# Antibody Fv variants against a Bacillus cereus group DUF3139 domain-containing protein

Target, the DUF3139 domain-containing protein: MDRDSWIKGTLITICVMLGSVSCYFIYSKGRSADAAIIESYKQEAKIKENNQVEQYKLVADKLQTQVDKVIIEDIEDYKKVISDKGMYKLTLLYDDTGRLKDIDTIEKIN

Starting Fv, with heavy (HC) and light (LC) chains each numbered sequentially: VH: EVQLLESGGGLVQPGGSLRLSCAASGFTFSSYDMSWVRQAPGKGLEWVSSIYGSGSKTYYADSVKGRFTISRDNSKNTLYLQMNSLRAEDTAVYYCARDEEGDSYGDYYFDVWGQGTTVTVSS VL: QAVLTQPASLSASPGASASLTCTLRSGLEVGLWFIYWYQQKPGSPPQYLLRYYSDSNKQQGSGVPSRFSGSKDASANAGILLISGLQSEDEADYYCMIRYNNGYVFGGGTKLTVL

The two are predicted to dock like this:
């Protein structure tokens, strides 16, 4: 019997001794809160992943070029675009949920 | 009929504070971003601040950052501009404007304007 | 350098055409920007006229006469508001605007006089 099975067996025994309904509520609420937090992180990560892909499509469309000819580097307050059309300073617009909405500014760097 | 009505302007001393209000009617207020645009006497238009429909994001012109605060109360259909540390150069007519989203990417403009409220900052 | 530059004044005769320019600063390529135009008559708030991105992507404001039109001059890096068949009621201040740096920037405005 591994350590995990032994610990779970011990916890079940303690819960039976202390009153199973109260123990179930504590365990259930803890897991529900953790699950909600984990789901919130998964949703945020998915939005950020989609934004990374979408920004390349928006920039390539705007500059009338291909996605594989565009490199976007994150700088502190803006993004640097390196492309076959030149180099640009880029800022992006996001909606209330943090999803990429549009290009805010795109300005050529000389 | 879509209407915006500003109020709260007046005469104030430098360093003083003033709160402008903009009452909105005739549209679903919470669905629209809102802006303040000002015009000094005899001068051109200057964008001051914008706020998302939800109130979740706010933006400011560099000339007012740290001194002005835009807010909204969607239950009262009202837009606000709290102006602190006022300076003579803040003297202007302040317009409330509705940000409209057009049919294309990157298409955002002011389709409805209020009549404006006058702020005078003078000793 | 100002982001948008407009001439301070322009005069034209009734029935003629006026071409109002809005020049973007170096680094901003006019072909990549929506150019918005607003009219303001004395004592009144501004009113939206139109926007222009390209001939296939433009929009006339509600109730704005078709004699108002937008275009771009790429060699001058400028947006253009053309007003044909000028009428005395067209005497007003005209502002261009772009969405810039998480906000909006207006040009200095052009006072159009119809003599």
């Amino acid at each position: 019997m591994d350590r995990d099975s032994w610990i779970k067996g011990t916890l079940i025994t303690i819960c039976v001794m202390l009153g199973s309904v109260s123990c179930y509520f504590i365990y259930s609420k803890g897991r529900s809160a953790d699950a909600a937090i984990i789901e919130s992180y998964k949703q945020e990560a998915k939005i950020k992943e989609n934004n990374q892909v979408e920004q390349y499509k928006l920039v390539a469309d705007k500059l009338q070029t291909q996605v594989d000819k565009v490199i976007i580097e994150d700088i502190e307050d803006y993004k640097k675009v390196i492309s076959d059309k030149g180099m640009y300073k880029l800022t992006l617009l996001y909606d209330d949920t943090g999803r990429l909405k549009d290009i805010d500014t795109i300005e050529k760097i000389n | 009929e879509v209407q915006l009505l500003e109020s709260g302007g007046g005469l104030v001393q430098p360093g003083g504070s003033l709160r402008l209000s903009c009452a909105a009617s005739g549209f679903t207020f919470s669905s629209y971003d809102m802006s303040w645009v000002r015009q000094a006497p005899g001068k051109g238009l200057e964008w001051v601040s914008s706020i998302y429909g939800s109130g979740s994001k706010t933006y400011y012109a560099d000339s007012v950052k740290g001194r002005f605060t835009i807010s909204r109360d969607n239950s009262k259909n009202t837009l606000y501009l709290q102006m602190n540390s006022l300076r003579a150069e803040d003297t202007a007519v302040y317009y409330c404007a509705r940000d409209e989203e057009g049919d294309s990417y990157g298409d955002y403009y002011f389709d409805v304007w209020g009549q404006g409220t006058t702020v005078t900052v003078s000793s | 350098q100002a982001v948008l530059t407009q001439p301070a004044s322009l005069s034209a005769s009734p029935g003629a055409s006026a071409s109002l320019t809005c020049t973007l600063r170096s680094g901003l390529e006019v072909g990549l920007w929506f150019i918005y135009w607003y009219q303001q008559k004395p004592g009144s708030p501004p009113q939206y006229l139109l926007r222009y991105y390209s001939d296939s992507n433009k929009q006339q404001g509600s109730g704005v006469p078709s004699r108002f039109s937008g275009s771009k001059d790429a060699s001058a890096n400028a947006g253009i508001l053309l007003i044909s068949g000028l009428q005395s009621e067209d005497e007003a201040d005209y502002y261009c605007m772009i969405r810039y740096n998480n906000g909006y920037v207006f040009g200095g405005g052009t006072k159009l006089t119809v003599l």

No binder described here was made or assayed; all structures and binding effects were predicted.

(1) The first candidate carried LC G27D in CDR-L1 of the starting Fv, which served as the reference and had no reliable pose from which to read contacts. After this mutation, the predicted affinity was lower. The pose remained uncertain, so no contact explained the cost of exchanging a flexible glycine for an acidic residue.

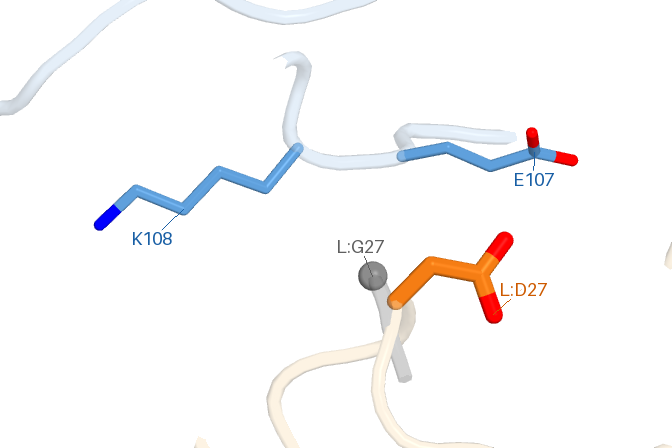
LC G27D near target E107 and K108, with the old residue in gray, the new in orange and target residues in blue. Only one of the repeated predictions is pictured each time, with dashes for its possible hydrogen bonds; the discussion ignores those that don't recur across predictions.

(2) HC S56R replaced a CDR-H2 serine whose contacts were unknown. This candidate was predicted to bind about as strongly as the reference and was not kept. The arginine lay against target D96 but formed no salt bridge, which may explain why the opposite charges brought no benefit.

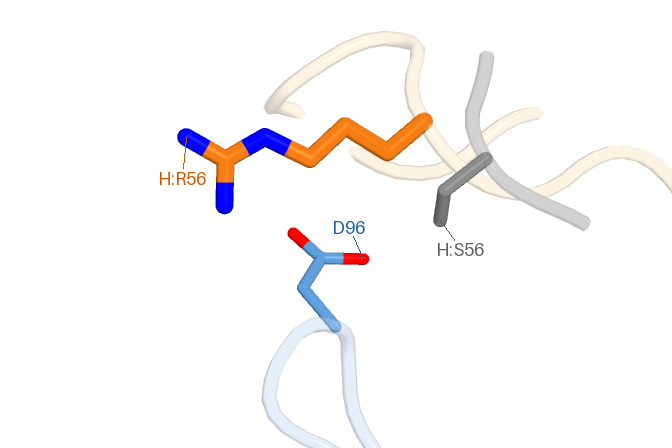
HC S56R beside target D96.

(3) LC Y100F and LC N102G changed two CDR-L3 residues, neither reliably placed on the target. Together they were expected to make a looser binder than the reference. No dependable pose emerged, and the effect of losing the tyrosine hydroxyl could not be separated from that of losing the asparagine side chain.

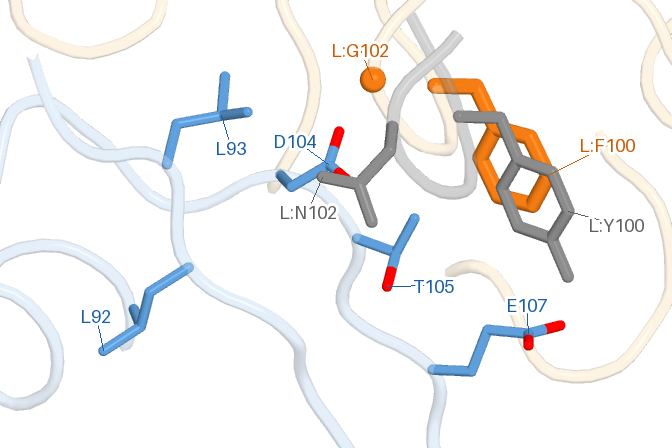
LC Y100F and LC N102G with target L92, L93, D104, T105 and E107.

(4) HC D107R reversed a charge in CDR-H3, and LC L28V shortened a side chain in CDR-L1; neither original residue had known partners. Predicted affinity worsened. The binding mode was still unresolved, leaving no structural basis for blaming either mutation.

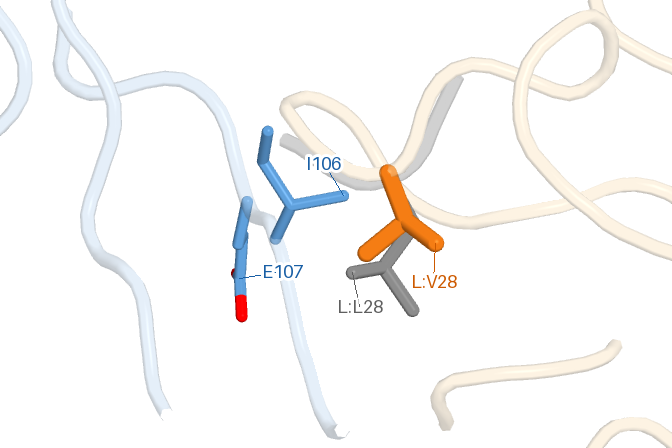
LC L28V near target I106 and E107.

(5) LC N102F replaced a polar CDR-L3 residue of undetermined contacts with an aromatic one. After this mutation, the computed affinity was far higher, and the candidate became the reference. The Fv now adopted a defined pose, with the phenylalanine against target T91, L93 and D104 and its backbone hydrogen-bonded to D104. The ring probably anchored the loop by covering nonpolar surface on the target's strands, which asparagine or glycine could not do as well.

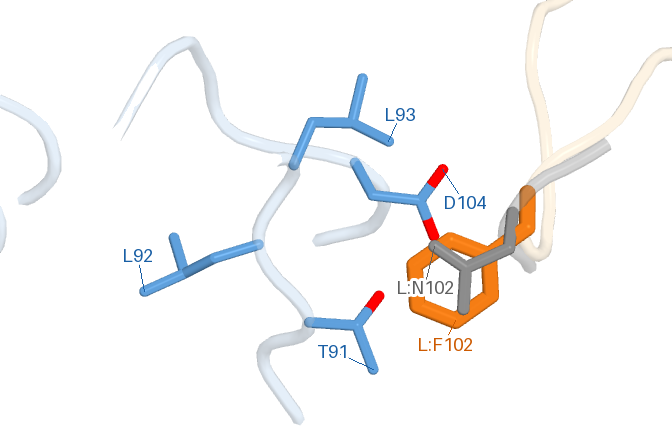
LC N102F with target T91, L92, L93 and D104.

(6) HC S54Y altered a CDR-H2 serine that hydrogen-bonded to target D96. The candidate was modelled to bind far more weakly than the reference. It could no longer be placed reliably on the target. A tyrosine was probably too large to present its hydroxyl to this target loop from the same position.

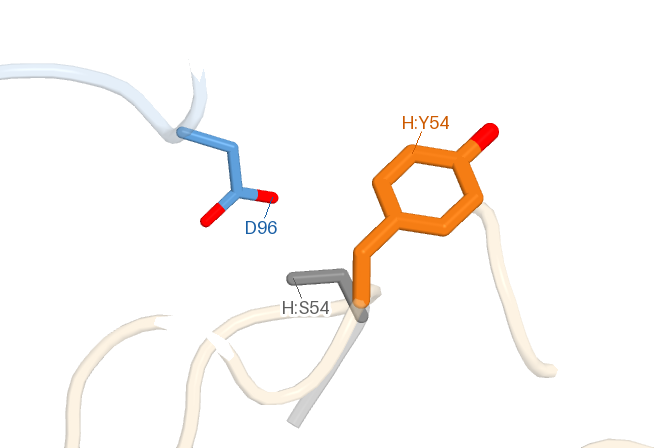
HC S54Y near target D96.

(7) LC N101L changed a CDR-L3 asparagine whose backbone hydrogen-bonded to target T105. The mutation was predicted to make the Fv a far looser binder than the reference. The leucine kept that bond and added side-chain contact with T105, so the contacts did not explain the loss. Asparagine may have supported a loop conformation that suited leucine poorly.

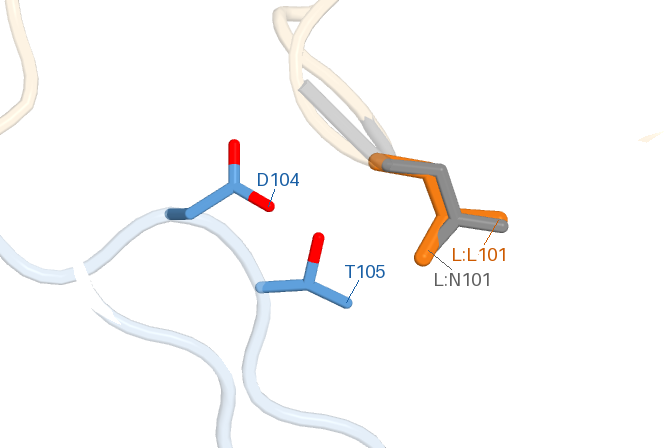
LC N101L beside target D104 and T105.

(8) HC Y105R replaced a CDR-H3 tyrosine that rested on target L58 and D102. Predicted affinity improved, and this candidate became the reference. The arginine retained contact with L58, in a target helix, and hydrogen-bonded to the backbone of target K101. Its long aliphatic stem apparently preserved nonpolar contact, while its positive charge may have suited the acidic D102 nearby.

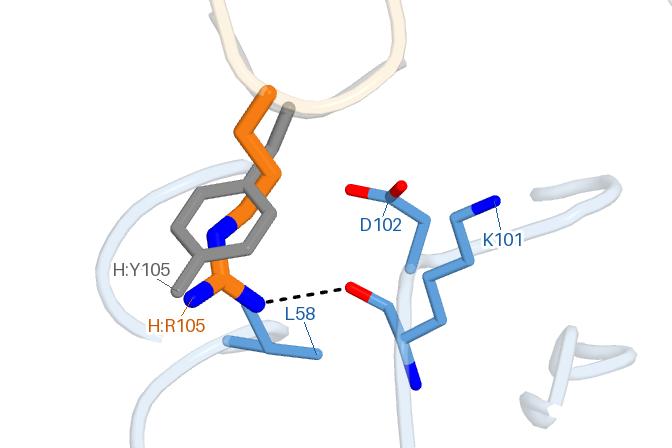
HC Y105R with target L58, K101 and D102.

(9) HC F110I, at a CDR-H3 position without persistent target contact, was combined with LC W33Q, at a CDR-L1 tryptophan that lay against target T105. After both mutations, the predicted affinity was higher, and both were carried into the new reference. The isoleucine also lacked a stable partner, the glutamine only grazed target I106, and HC K57 gained contact with target Y94. Removing bulk may have let the loops settle differently, but neither mutation could be credited alone.

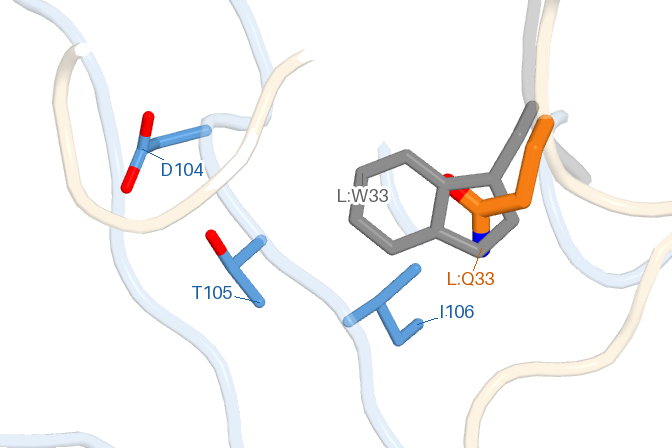
LC W33Q with target D104, T105 and I106.

(10) HC R105N shortened the CDR-H3 residue that reached target L58. This candidate was computed to bind more weakly than the reference. The asparagine made no lasting contact, and the hydrogen bonds to target D102 from HC Y108 and the HC G106 backbone disappeared, although LC L32 gained contact with target I106. A side chain long enough to reach L58, as tyrosine and arginine were, probably helped hold CDR-H3 in place.

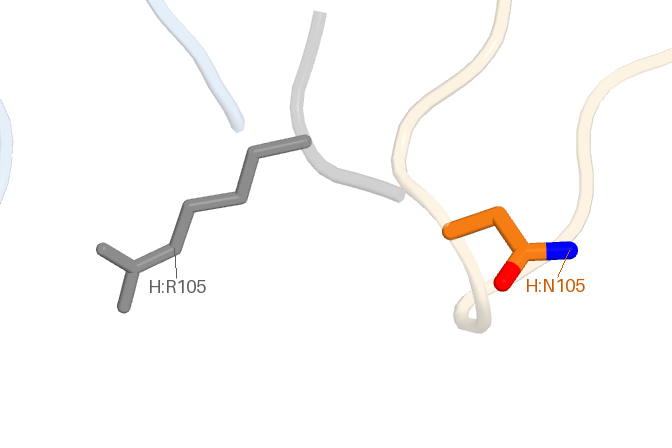
HC R105N, with the previous binder superposed on the new pose and no target residue close enough to draw.

(11) LC N57D introduced a negative charge at a CDR-L2 position that did not consistently touch the target. It was expected to make binding neither appreciably tighter nor looser, and the reference was retained. The aspartate likewise found no partner, consistent with a site outside the interface.

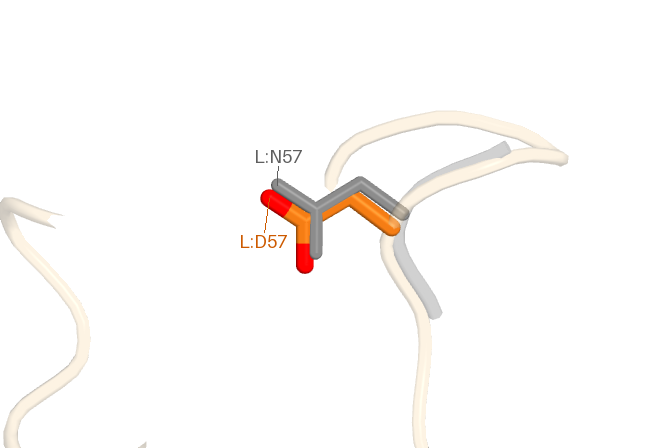
LC N57D, with no target residue near enough to show.

(12) HC Y108L removed a CDR-H3 tyrosine that contacted target L93, K101 and D102 and hydrogen-bonded to D102. Modelled affinity worsened. The leucine sustained none of these interactions, and a new contact between LC E29 and target Y88 did not compensate. The site appeared to favor the reach of an aromatic ring with a polar tip over a purely hydrophobic side chain.

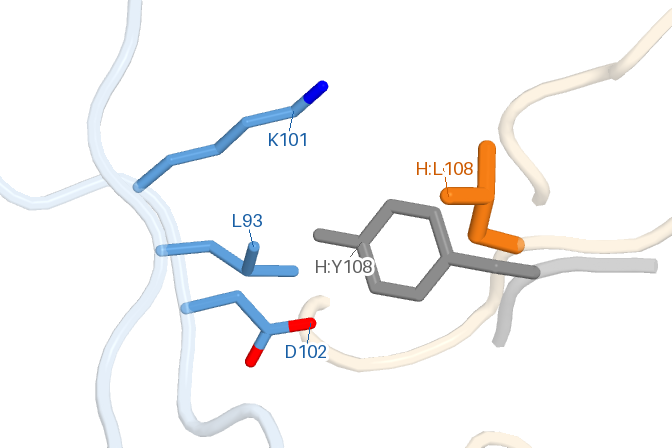
HC Y108L with target L93, K101 and D102.

(13) LC L28Y enlarged a CDR-L1 leucine that leaned on target E107. After the mutation, the predicted affinity was about the same, and the reference stood. The tyrosine kept the contact and added a hydrogen bond to E107, while LC E29 and LC L32 gained contacts with target Y88 and I106, respectively. These gains were probably offset by loss of the salt bridge from LC R25 to target E107 and of the contact between LC Y100 and target T105.

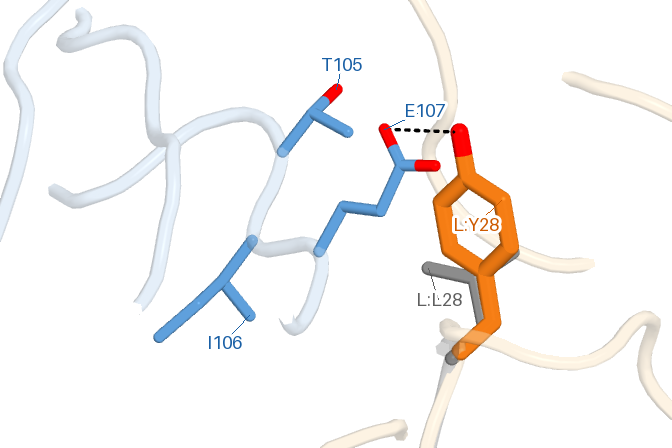
LC L28Y with target T105, I106 and E107.

(14) HC E101Q neutralized a CDR-H3 glutamate salt-bridged to target K101, and LC Q33F replaced the glutamine that brushed target I106. The candidate was predicted to bind about as strongly as the reference and was not adopted. Each new residue made only marginal contact with the same partner, and LC L32 came against I106. Either the salt bridge contributed little or the accompanying changes masked its loss.

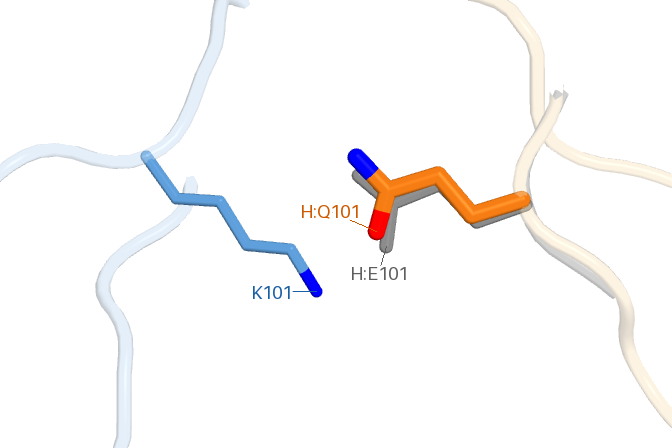
HC E101Q beside target K101.

(15) LC and HC otherwise unchanged, HC S54T added a methyl group to the serine hydrogen-bonded to target D96. The mutation was expected to leave binding about as tight as in the reference, which was kept. Threonine preserved the bond and also rested against D96. Given the tyrosine result, this suggested a preference for a small hydroxyl-bearing residue.

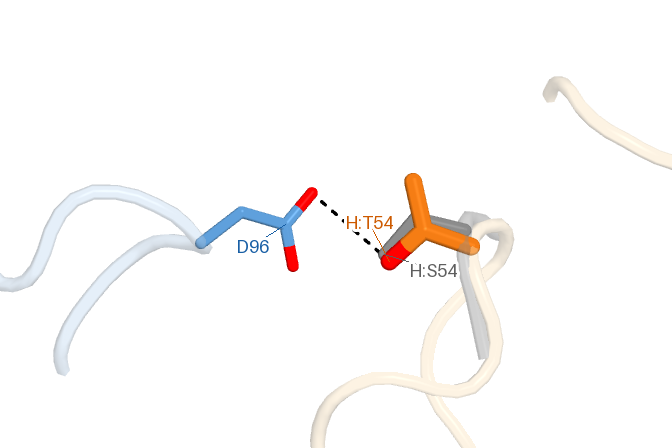
HC S54T beside target D96.

(16) LC L28S and LC L32Y replaced two CDR-L1 leucines: the first touched target E107, and the second lay against target K62 and hydrogen-bonded to it through its own backbone. Predicted affinity worsened sharply. The serine hydrogen-bonded to E107, and the tyrosine kept both K62 interactions and reached target L63. However, LC E29 lost its hydrogen bond to target Y88 and its salt bridge with target K108. A shift of the loop that disengaged this glutamate was a plausible cause, though neither mutation was isolated.

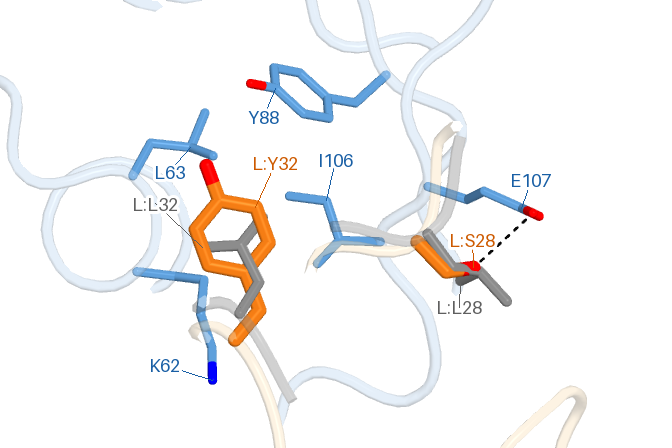
LC L28S and LC L32Y with target K62, L63, Y88, I106 and E107.

(17) LC G27Y changed a glycine that shared a backbone-to-backbone hydrogen bond with target K108, and LC Y100H changed a tyrosine that touched target T105 and hydrogen-bonded to target E107. After these mutations, the computed affinity was essentially unchanged, and neither was kept. Both hydrogen bonds survived. LC Y27 met target E107, LC E29 packed against target Y88 and K108, and LC L32 reached Y88. In exchange, the histidine lacked the T105 contact, and E107 lost its salt bridge with LC R25 and its contact with LC L28, so gains and losses may have cancelled.

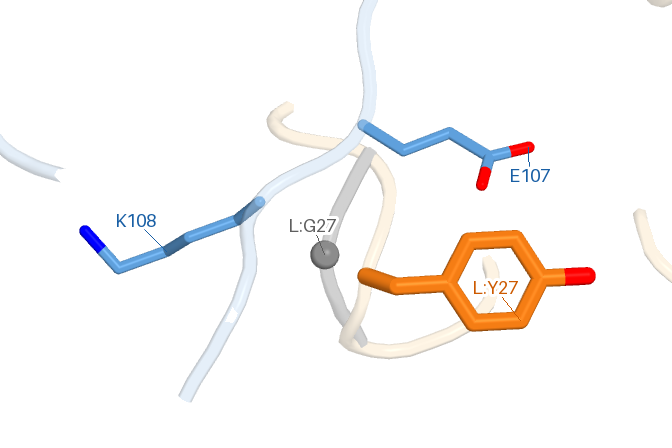
LC G27Y near target E107 and K108.

The best design was candidate 9, which carried LC N102F, HC Y105R, HC F110I and LC W33Q. It had a confidently modelled interface and was predicted to bind far better than the starting Fv.

Final sequence: VH: EVQLLESGGGLVQPGGSLRLSCAASGFTFSSYDMSWVRQAPGKGLEWVSSIYGSGSKTYYADSVKGRFTISRDNSKNTLYLQMNSLRAEDTAVYYCARDEEGDSRGDYYIDVWGQGTTVTVSS VL: QAVLTQPASLSASPGASASLTCTLRSGLEVGLQFIYWYQQKPGSPPQYLLRYYSDSNKQQGSGVPSRFSGSKDASANAGILLISGLQSEDEADYYCMIRYNFGYVFGGGTKLTVL

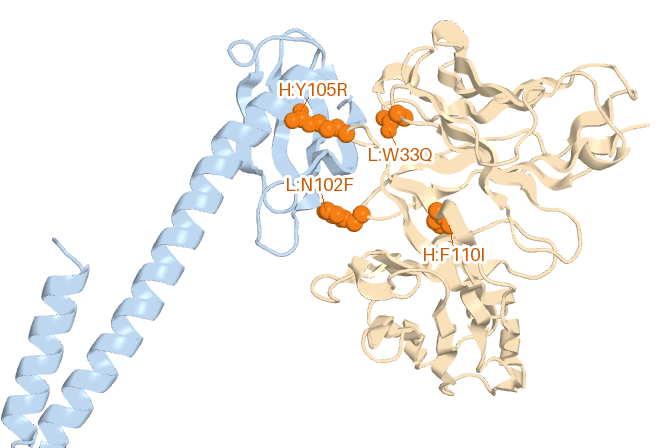
The final complex, with the target in pale blue, the binder in pale orange and side chains that differ from the start as orange spheres.

Overall, the predictions favored a binder that covered the target's strands with aromatic residues and surrounded them with polar contacts. The clearest preferences were phenylalanine at LC 102, over target T91, L93 and D104; tyrosine at HC 108, against target L93, K101 and D102; and a long side chain at HC 105 to reach target L58, with arginine the best of those tried. Serine or threonine suited HC 54 beside target D96, and asparagine was preferred to leucine at LC 101.

The favored interface also paired complementary charges: LC R25 with target E107, LC E29 with target K108, LC R99 with target D104 and HC E101 with target K101, although none of these binder residues was varied alone. Backbone hydrogen bonds from LC G27, L32, N101 and F102 and from HC G106 tied the loops to the target.

The predictions argued against a bulky ring at HC 54, shorter side chains at HC 105 and HC 108, aspartate at LC 27, and CDR-L1 changes that drew LC E29 away from its partners. Extra contacts around target E107 brought no predicted gain when existing ones were lost in exchange.